# Side-chain changes in a minibinder designed against bacterial thioredoxin

Target, bacterial thioredoxin: MSHAIPKVTDAEFPGMVLGGGRPSVVDFWATWCAPCRQLDGILEEMARSYEGKISFYKVDVNESAGTASRYAVRSIPTLLFFDGGEVVDQAVGAISREDIEEKLRQLAAGG

Starting binder: SYYEEDFEYFDIEELLEDVEELRRELRKARENGPDEGTEHLFFLLYRFLMPLIEPLIYRLERQGDDSELEDEVRRIKEDVEELREEFLRRRQ

Here is the predicted structure of the unmutated complex.
């Protein structure tokens, strides 16, 4: 299992994601979600490309149902894009590399 | 969202493993009791699992080599529907 993108729990989420000071991307996932597993490589590549500019996190919906509920994540995979402590974009379902790349460019540019 | 329709399993064993894990997580959500997060998780799991069941049964039927496994998968569907009904009753 890769350790490139850290897992964040319900307890850690406010401090790390909302209080982190950088734009961030949160991947809502689970081990039983095959399309989620397919995104892992893409997200790890993007995390390396945006090191120091965008923080990447994973939330396991089985372990952190409170966060999934708070953000109304009703299906996975779901990526939420945060800036200034607020959700500014999302990608849900059949998420392509091209979709992720475009949204990251926008996030890094401040909107 | 139709995640199943956008993603196809090539390996039936992988699909079976995911279905079994989903079943286990649904049971755990039931046992943890009815708070807002647990309810949210239960229906997220349910919505993900149920579309996988019929395609799995169909693939097992076409293989034709293990009626016992096919019956177990049908039982998973019944168990999950029963858990859903039980969970909805507790929402009162």
């Amino acid at each position: 299992m890769s350790h490139a993108i850290p897992k964040v729990t319900d307890a850690e989420f406010p401090g790390m994601v909302l209080g982190g000071g950088r734009p961030s991307v949160v991947d809502f996932w689970a081990t039983w979600c095959a399309p989620c597993r397919q995104l892992d490589g893409i997200l790890e590549e993007m995390a390396r490309s945006y090191e120091g500019k965008i923080s990447f996190y994973k939330v396991d919906v089985n372990e952190s149902a409170g966060t999934a509920s708070r953000y109304a994540v009703r299906s996975i995979p779901t990526l939420l894009f945060f800036d200034g402590g607020e959700v500014v974009d999302q990608a849900v379902g059949a998420i392509s590399r091209e979709d992720i790349e475009e949204k990251l460019r926008q996030l890094a540019a401040g909107g | 969202s139709y995640y199943e329709e956008d993603f196809e399993y090539f390996d039936i064993e992988e699909l079976l493993e995911d279905v079994e894990e989903l079943r286990r997580e649904l049971r755990k959500a039931r046992e943890n009791g009815p708070d807002e997060g647990t309810e949210h998780l239960f229906f997220l799991l349910y919505r993900f699992l149920m579309p996988l069941i019929e395609p799995l049964i169909y693939r097992l039927e076409r293989q034709g080599d293990d009626s016992e496994l096919e019956d177990e998968v049908r039982r998973i569907k019944e168990d999950v529907e029963e858990l859903r009904e039980e969970f909805l009753r507790r929402r009162q």

All structures and binding effects described here were computed rather than measured.

## The contacts around target Trp32 and Arg37

Trial 1 applied D18N/R47N to the starting binder, the current lead. Binder Asp18 had lain against target Trp32 and formed a salt bridge with target Arg37, while binder Arg47 had hydrogen-bonded to the backbone of target Arg74. The variant was predicted to be a much worse binder and was discarded. It could not be placed reliably on the target; losing the charge pair may have contributed.

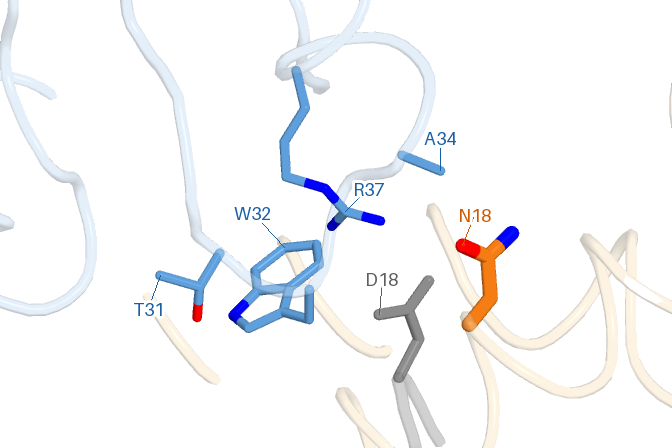
D18N beside target Thr31, Trp32, Ala34 and Arg37, with the old side chain gray, the new one orange and target residues blue. Throughout, dashed lines are the polar contacts of just the one model drawn; only those that persist from model to model count as bonds in the text.

Trial 2, D18N/E25I, again neutralized binder Asp18 and replaced Glu25, which had rested on target Asn62. Modelling flagged a possible large affinity loss. The binder shifted, its Asn18 only grazed target Trp32, Ile25 found no stable partner, and Glu21 lost its hydrogen bond to target Thr31. An amide cannot form a salt bridge, which may have loosened helix 2.

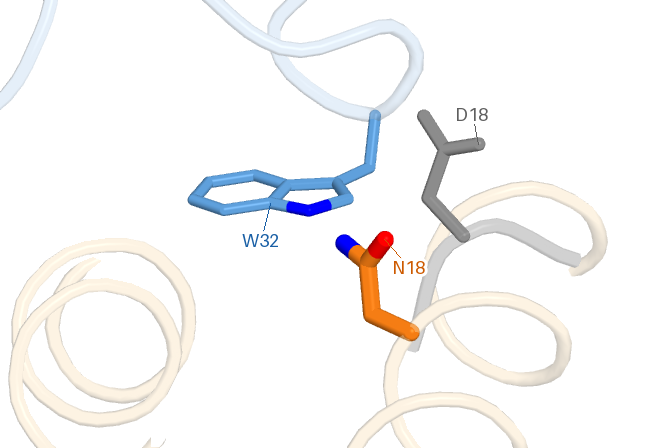
D18N near target Trp32, with the old binder superposed on the new pose.

Trial 3 introduced E21F/F48Y. Binder Glu21 had hydrogen-bonded to target Thr31 and touched Trp32, and binder Phe48 had covered target Trp32 and Cys33. Predicted binding was far looser than for the current lead. No dependable pose emerged, perhaps because phenylalanine cannot supply that hydrogen bond or because the added hydroxyl fitted poorly.

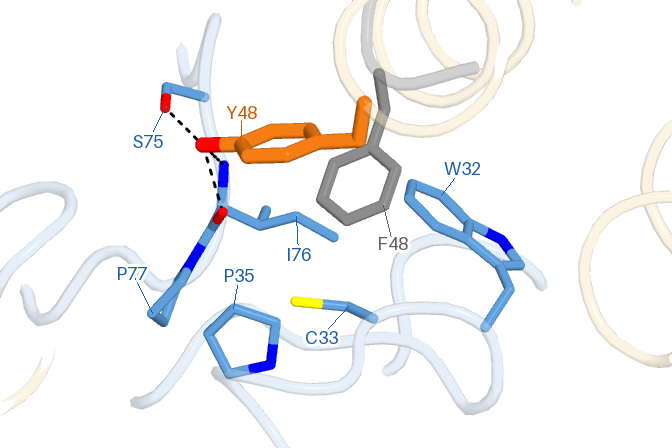
F48Y among target Trp32, Cys33, Pro35 and Ile76.

## The binder's amino terminus and the surface around target Ala34

Trial 4 tested S1N/Y3K. Binder Ser1 had brushed target Ser75 and Val92, and binder Tyr3 had made no persistent contact. With these changes in place, the binder was predicted to underperform the current lead. Its Asn1 only skimmed target Ala94, Lys3 stayed unengaged, and Leu44 gained contact with target Val73. These contacts did not explain the decline.

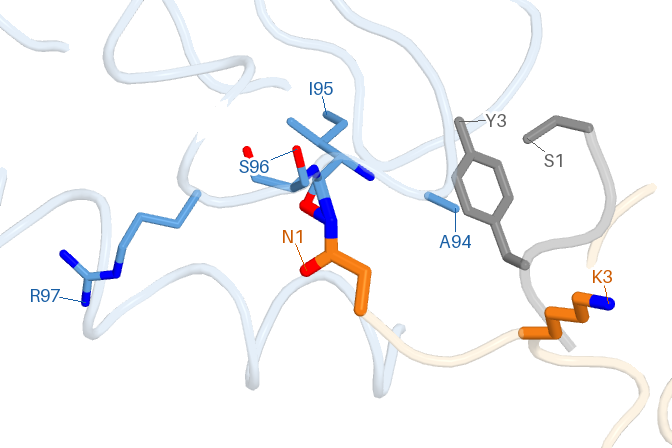
S1N/Y3K near target Ala94, Ile95, Ser96 and Arg97, with the old binder superposed on the new pose.

Trial 5, D6Q/F10L/P34I, changed three binder residues that lacked stable target contacts. Relative to the current lead, it greatly weakened the modelled association. Binder Gln6 grazed target Pro35 and Gln38, and binder Leu10 took over from Tyr9 against target Ala34. This modest exchange offered no clear reason for so large a loss.

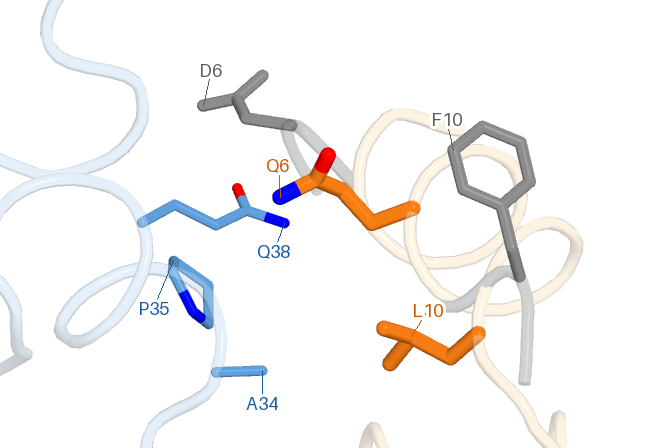
D6Q/F10L near target Ala34, Pro35 and Gln38, with the old binder superposed on the new pose.

## The nonpolar patch and its polar rim

Trial 6 combined F7Y/D18Y/L44F. Besides removing the salt bridge of binder Asp18, it altered Phe7, which had contacted target Ala34, Pro35 and Gln38, and binder Leu44, which had contacted target Trp32, Val61 and Arg74. The prediction was a much poorer binder. No credible pose was found, possibly reflecting crowding by three larger side chains or the missing charge.

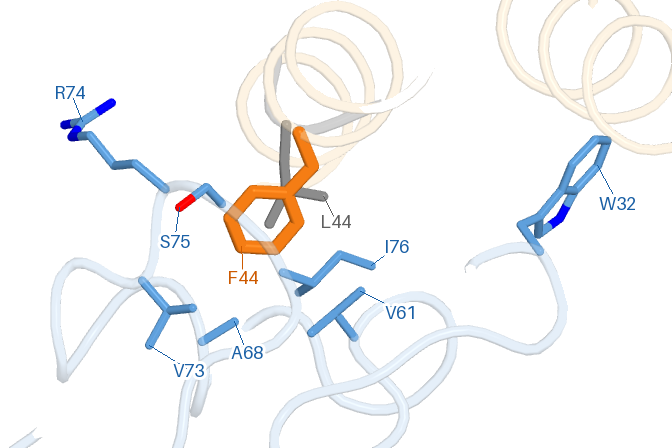
L44F among target Trp32, Val61, Val73, Arg74 and Ile76.

Trial 7, E4A/E25A, truncated binder Glu4, which had no regular partner, and Glu25, the neighbour of target Asn62. The pair was flagged for a large loss of predicted affinity. The binding mode was uncertain, so a role for the rim contact remained conjecture.

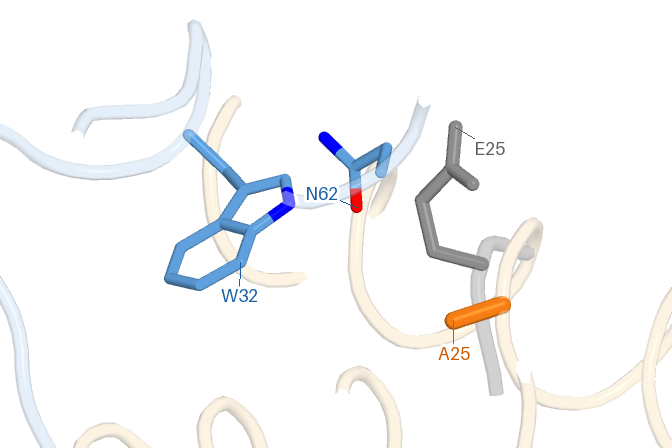
E25A near target Trp32 and Asn62, with the variant superposed on the earlier pose.

Trial 8, F7L/L22F, removed the binder's ring beside target Pro35 and enlarged binder Leu22, which had touched target Trp32. Computed binding was much looser than for the current lead. The complex was poorly defined; lost packing at one site or excess bulk at the other could have been responsible.

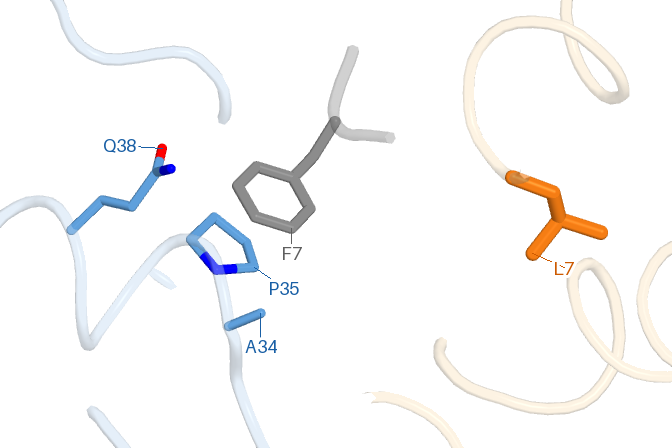
F7L near target Ala34, Pro35 and Gln38, with the variant superposed on the earlier pose.

Trial 9 tested L22A/H40A/L44I. Both binder leucines had touched target Trp32. Binder His40 had hydrogen-bonded to the target backbone at Ala68 and Val73 and rested on Ala68, Ser69 and Ala72. So changed, the binder was expected to fall short of the current lead. In a shifted pose, its Ala22 still reached target Trp32 and its Ile44 added target Val73 and Ile76, but binder Ala40 retained only target Ser69. The lost hydrogen bonds may have outweighed the added packing.

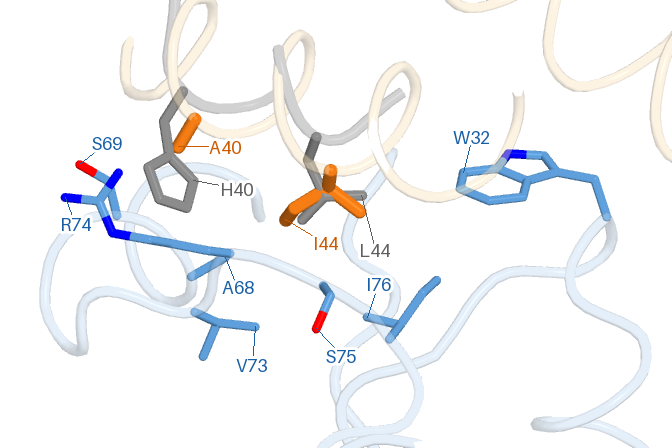
H40A/L44I against target Trp32, Ala68, Ser69, Val73 and Ile76.

Trial 10, F7L/E36D, again removed the ring beside target Pro35 and shortened binder Glu36, which had scarcely reached target Ser69. The predicted association was greatly weakened relative to the current lead. No trustworthy pose resulted. F7L, shared with trial 8, was a plausible cause but had not been tested alone.

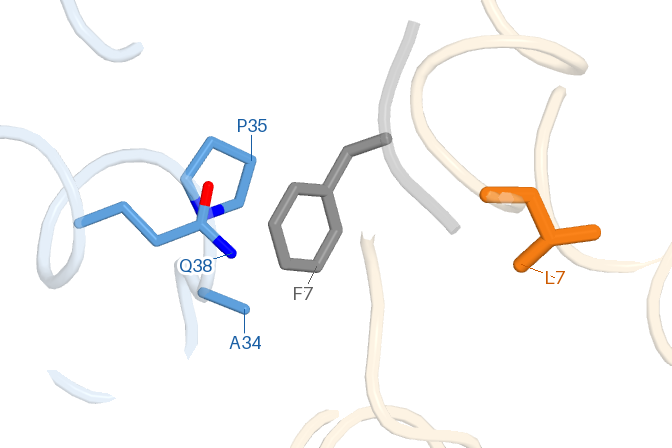
F7L beside target Ala34, Pro35 and Gln38.

Trial 11, F7Y/E21D, added a hydroxyl to that same ring and shortened binder Glu21, the hydrogen-bond partner of target Thr31. The variant was computed to be a far worse binder. Its placement was unresolved. Aspartate may have lacked the necessary reach, or the hydroxyl may have been poorly accommodated.

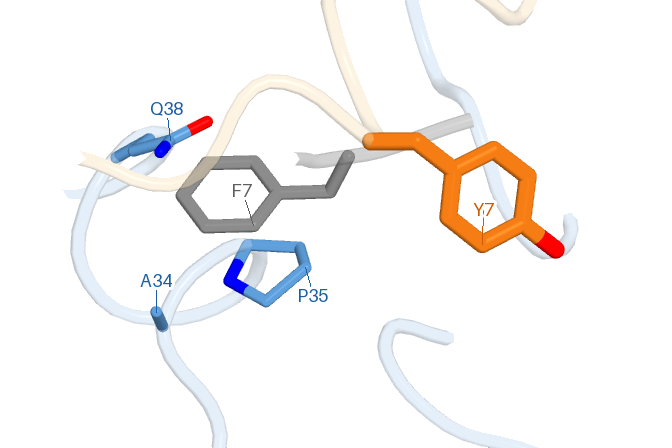
F7Y beside target Ala34, Pro35 and Gln38.

Trial 12, D18H/H40V/L41V, replaced the binder's salt-bridging Asp18, its backbone-binding His40, and Leu41, which had lain on target Val61, Asn62 and Ala65. The calculation flagged a possible steep drop in affinity. No reliable complex was obtained. The loss of polar anchors and valine's low helix propensity were both plausible causes.

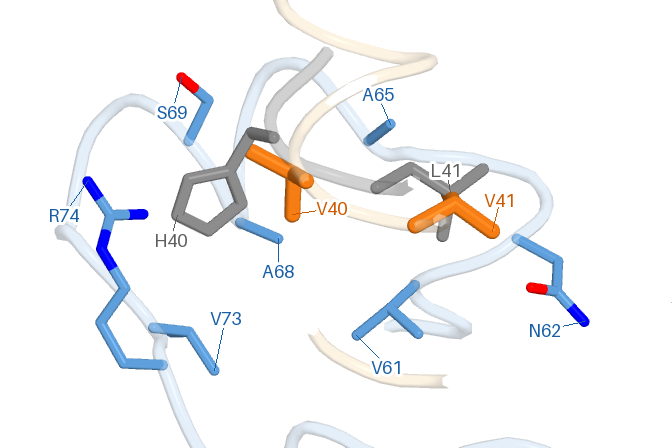
H40V/L41V near target Val61, Asn62, Ala65, Ala68 and Val73.

Trial 13, Y3S/F7W, shrank the binder's unengaged Tyr3 and enlarged the ring facing target Ala34, Pro35 and Gln38. Binding was predicted to be far looser than for the current lead, still the starting binder. Without a settled pose, crowding by the indole could only be suspected.

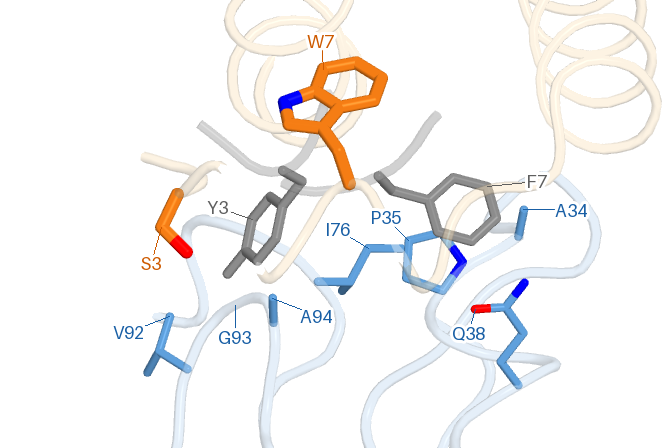
Y3S/F7W near target Ala34, Pro35, Gln38 and Ala94.

## Binder helix 3 against target Trp32 and Arg74

Trial 14 introduced R47N/F48H. Binder Arg47 had hydrogen-bonded to the backbone of target Arg74, and binder Phe48 had covered target Trp32 and Cys33. With both changes in place, the binder was predicted to outperform the current lead, and replaced it. Its Asn47 made no lasting contact, while His48 kept the partners of the old ring. A smaller, more polar ring may suit this site, although the contacts did not explain the gain and neither change was isolated.

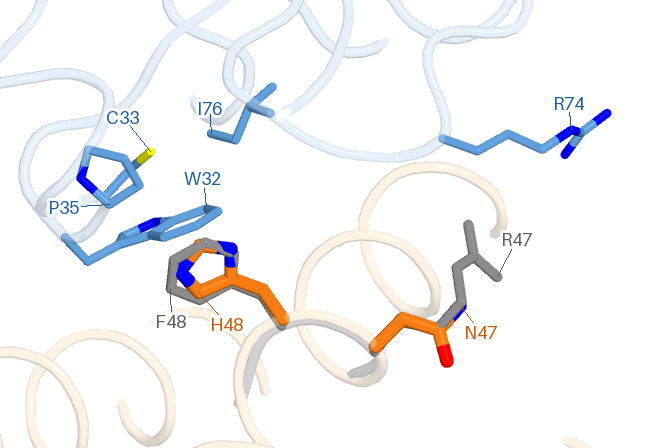
R47N/F48H near target Trp32, Cys33, Pro35, Arg74 and Ile76.

Trial 15 added D6Q/T38N/L45M. Of the original binder residues, only Leu45 had consistently touched the target, at Trp32. Relative to the current lead, the changes strengthened the modelled association, and all were carried forward. Binder Met45 stayed on target Trp32, while binder Gln6 and Asn38 remained unengaged. Elsewhere, binder Tyr2 gained target Pro35 and Ala94, and binder Tyr3 hydrogen-bonded to the backbone of target Ala34, which binder Tyr9 no longer touched. Either methionine's flexibility or the new helix 1 contacts may have helped.

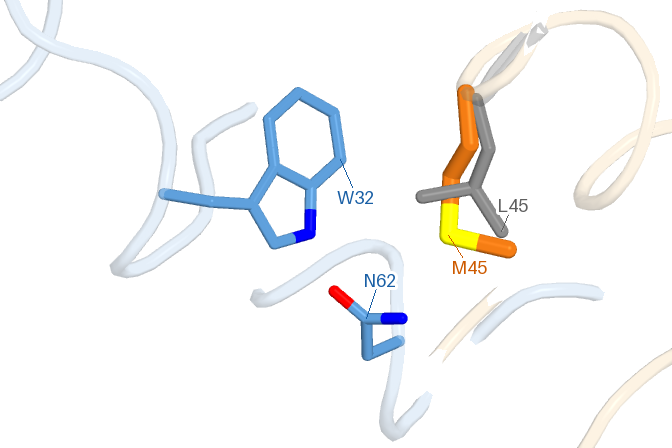
L45M beside target Trp32 and Asn62.

## The flanks at target Ala34–Pro35 and Val73–Ile76

Trial 16 tested F10L/H40A/L44I. In the current lead, binder Phe10 now lay on target Ala34, Pro35 and Gln38, binder His40 retained its backbone hydrogen bonds, and binder Leu44 touched target Trp32, Val73, Arg74 and Ile76. The variant was predicted to be a worse binder. Its Leu10 kept only target Ala34, its Ala40 only target Ser69, and its Ile44 exchanged target Trp32 for Val61. Binder Tyr2 and Tyr3 also lost contacts, suggesting that both flanks had loosened.

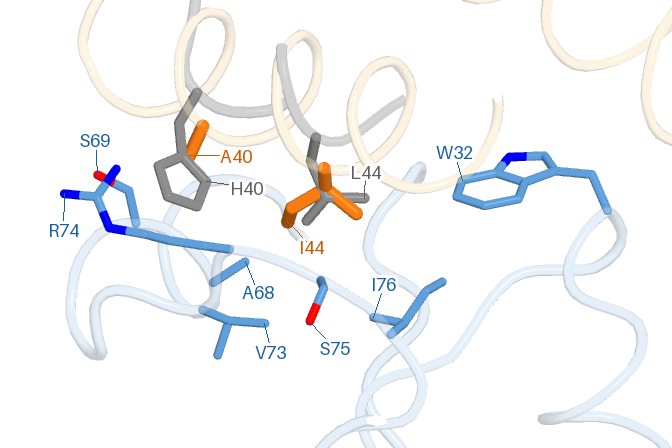
H40A/L44I near target Trp32, Ala68, Ser69, Val73 and Arg74.

Trial 17 introduced Y3V/F10Y/H48F. Binder Tyr3 and Phe10 had both contacted target Ala34 and Pro35, and binder His48 had rested on target Trp32 and Cys33. A large loss of computed affinity was flagged. The binder moved: Val3 disengaged, Tyr10 hydrogen-bonded to the backbone of target Trp32, and Phe48 added target Pro35. These gains apparently could not offset losing the binder's Tyr3 contacts and its Asp18 salt bridge.

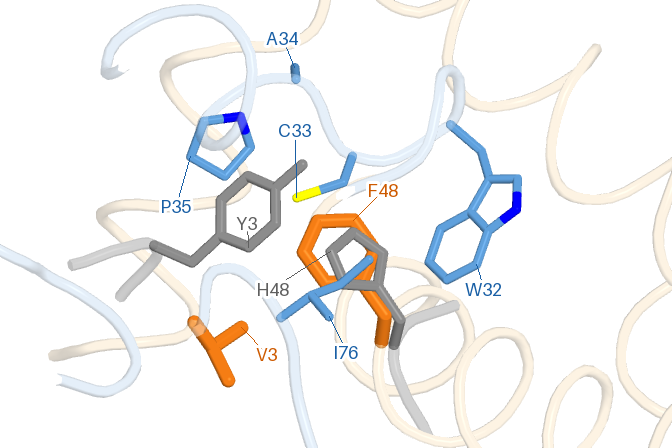
Y3V/H48F near target Trp32, Cys33, Ala34 and Pro35.

Trial 18, D18N/F43E/L44I, changed the binder's salt-bridging Asp18, its unengaged Phe43, and Leu44, which had spanned target Trp32 and Ile76. Predicted binding was much looser than for the current lead. The pose shifted, with binder Glu43 touching target Arg74 and binder Asn47 hydrogen-bonding to that residue's backbone. However, the salt bridge disappeared, binder Ile44 left target Trp32, and binder Tyr3 released target Ala34, losses that probably mattered more.

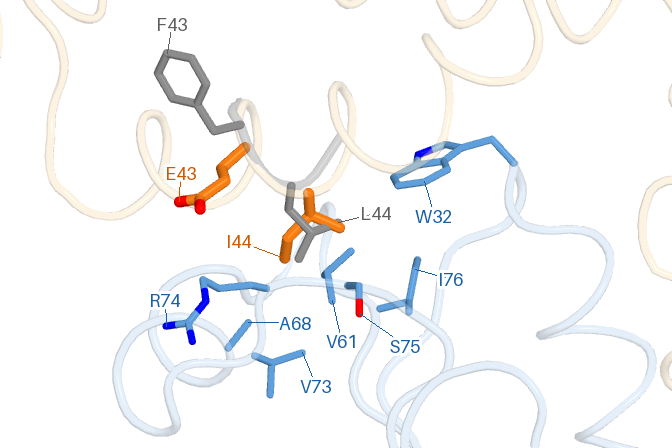
F43E/L44I near target Trp32, Val61, Arg74 and Ile76.

Trial 19, L22A/L44I, changed two binder leucines that had touched target Trp32. Relative to the current lead, it greatly weakened the predicted association. Binder Ala22 still reached the tryptophan but Ile44 did not, and binder Tyr3 lost its hold on target Ala34. A shorter side chain combined with a β-branched one may have covered the indole less well, although both had reached it in the background of trial 9.

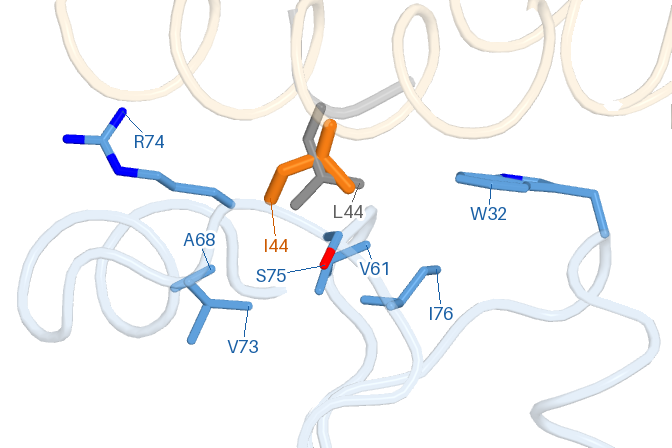
L44I among target Trp32, Val73, Arg74 and Ile76.

## The complete interface

The best design overall came from trial 15 and carried D6Q/T38N/L45M/R47N/F48H.

Final binder: SYYEEQFEYFDIEELLEDVEELRRELRKARENGPDEGNEHLFFLMYNHLMPLIEPLIYRLERQGDDSELEDEVRRIKEDVEELREEFLRRRQ

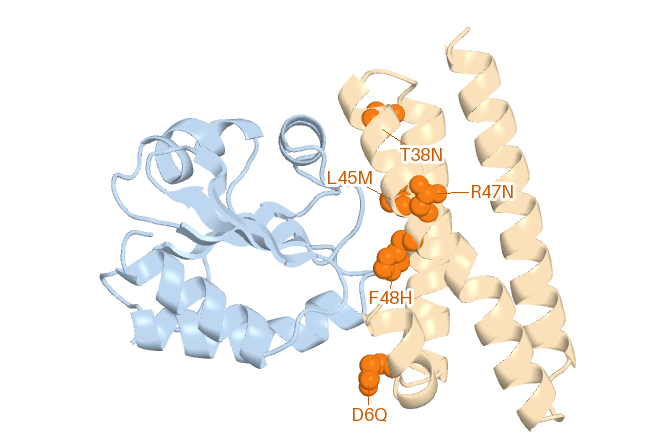
The final complex, with the target pale blue, the binder pale orange and side chains that differ from the start as orange spheres.

The predictions favored surrounding target Trp32 with aliphatic or flexible nonpolar side chains (binder Leu22, Leu44 and Met45) and a compact ring (His48), with binder Leu41 covering target Val61 and Ala65. Around this core they favored polar anchors: binder Glu14 and Asp18 paired with target Arg37, binder Glu21 and Glu25 reaching target Thr31 and Asn62, and binder His40 bonding to the target backbone at Ala68 and Val73. Aromatic rings were favored on target Ala34, Pro35 and Gln38, supplied initially by binder Phe7 and Tyr9 and finally by Tyr2, Tyr3 and Phe10.

Because every trial combined changes, preferences at single positions remained inferences. With that caveat, the predictions argued against removing the acid at binder position 18, truncating His40, replacing Glu21 or Glu25, exchanging the aromatics engaged near target Pro35, resizing binder Leu22, or placing β-branched or bulkier residues at position 44.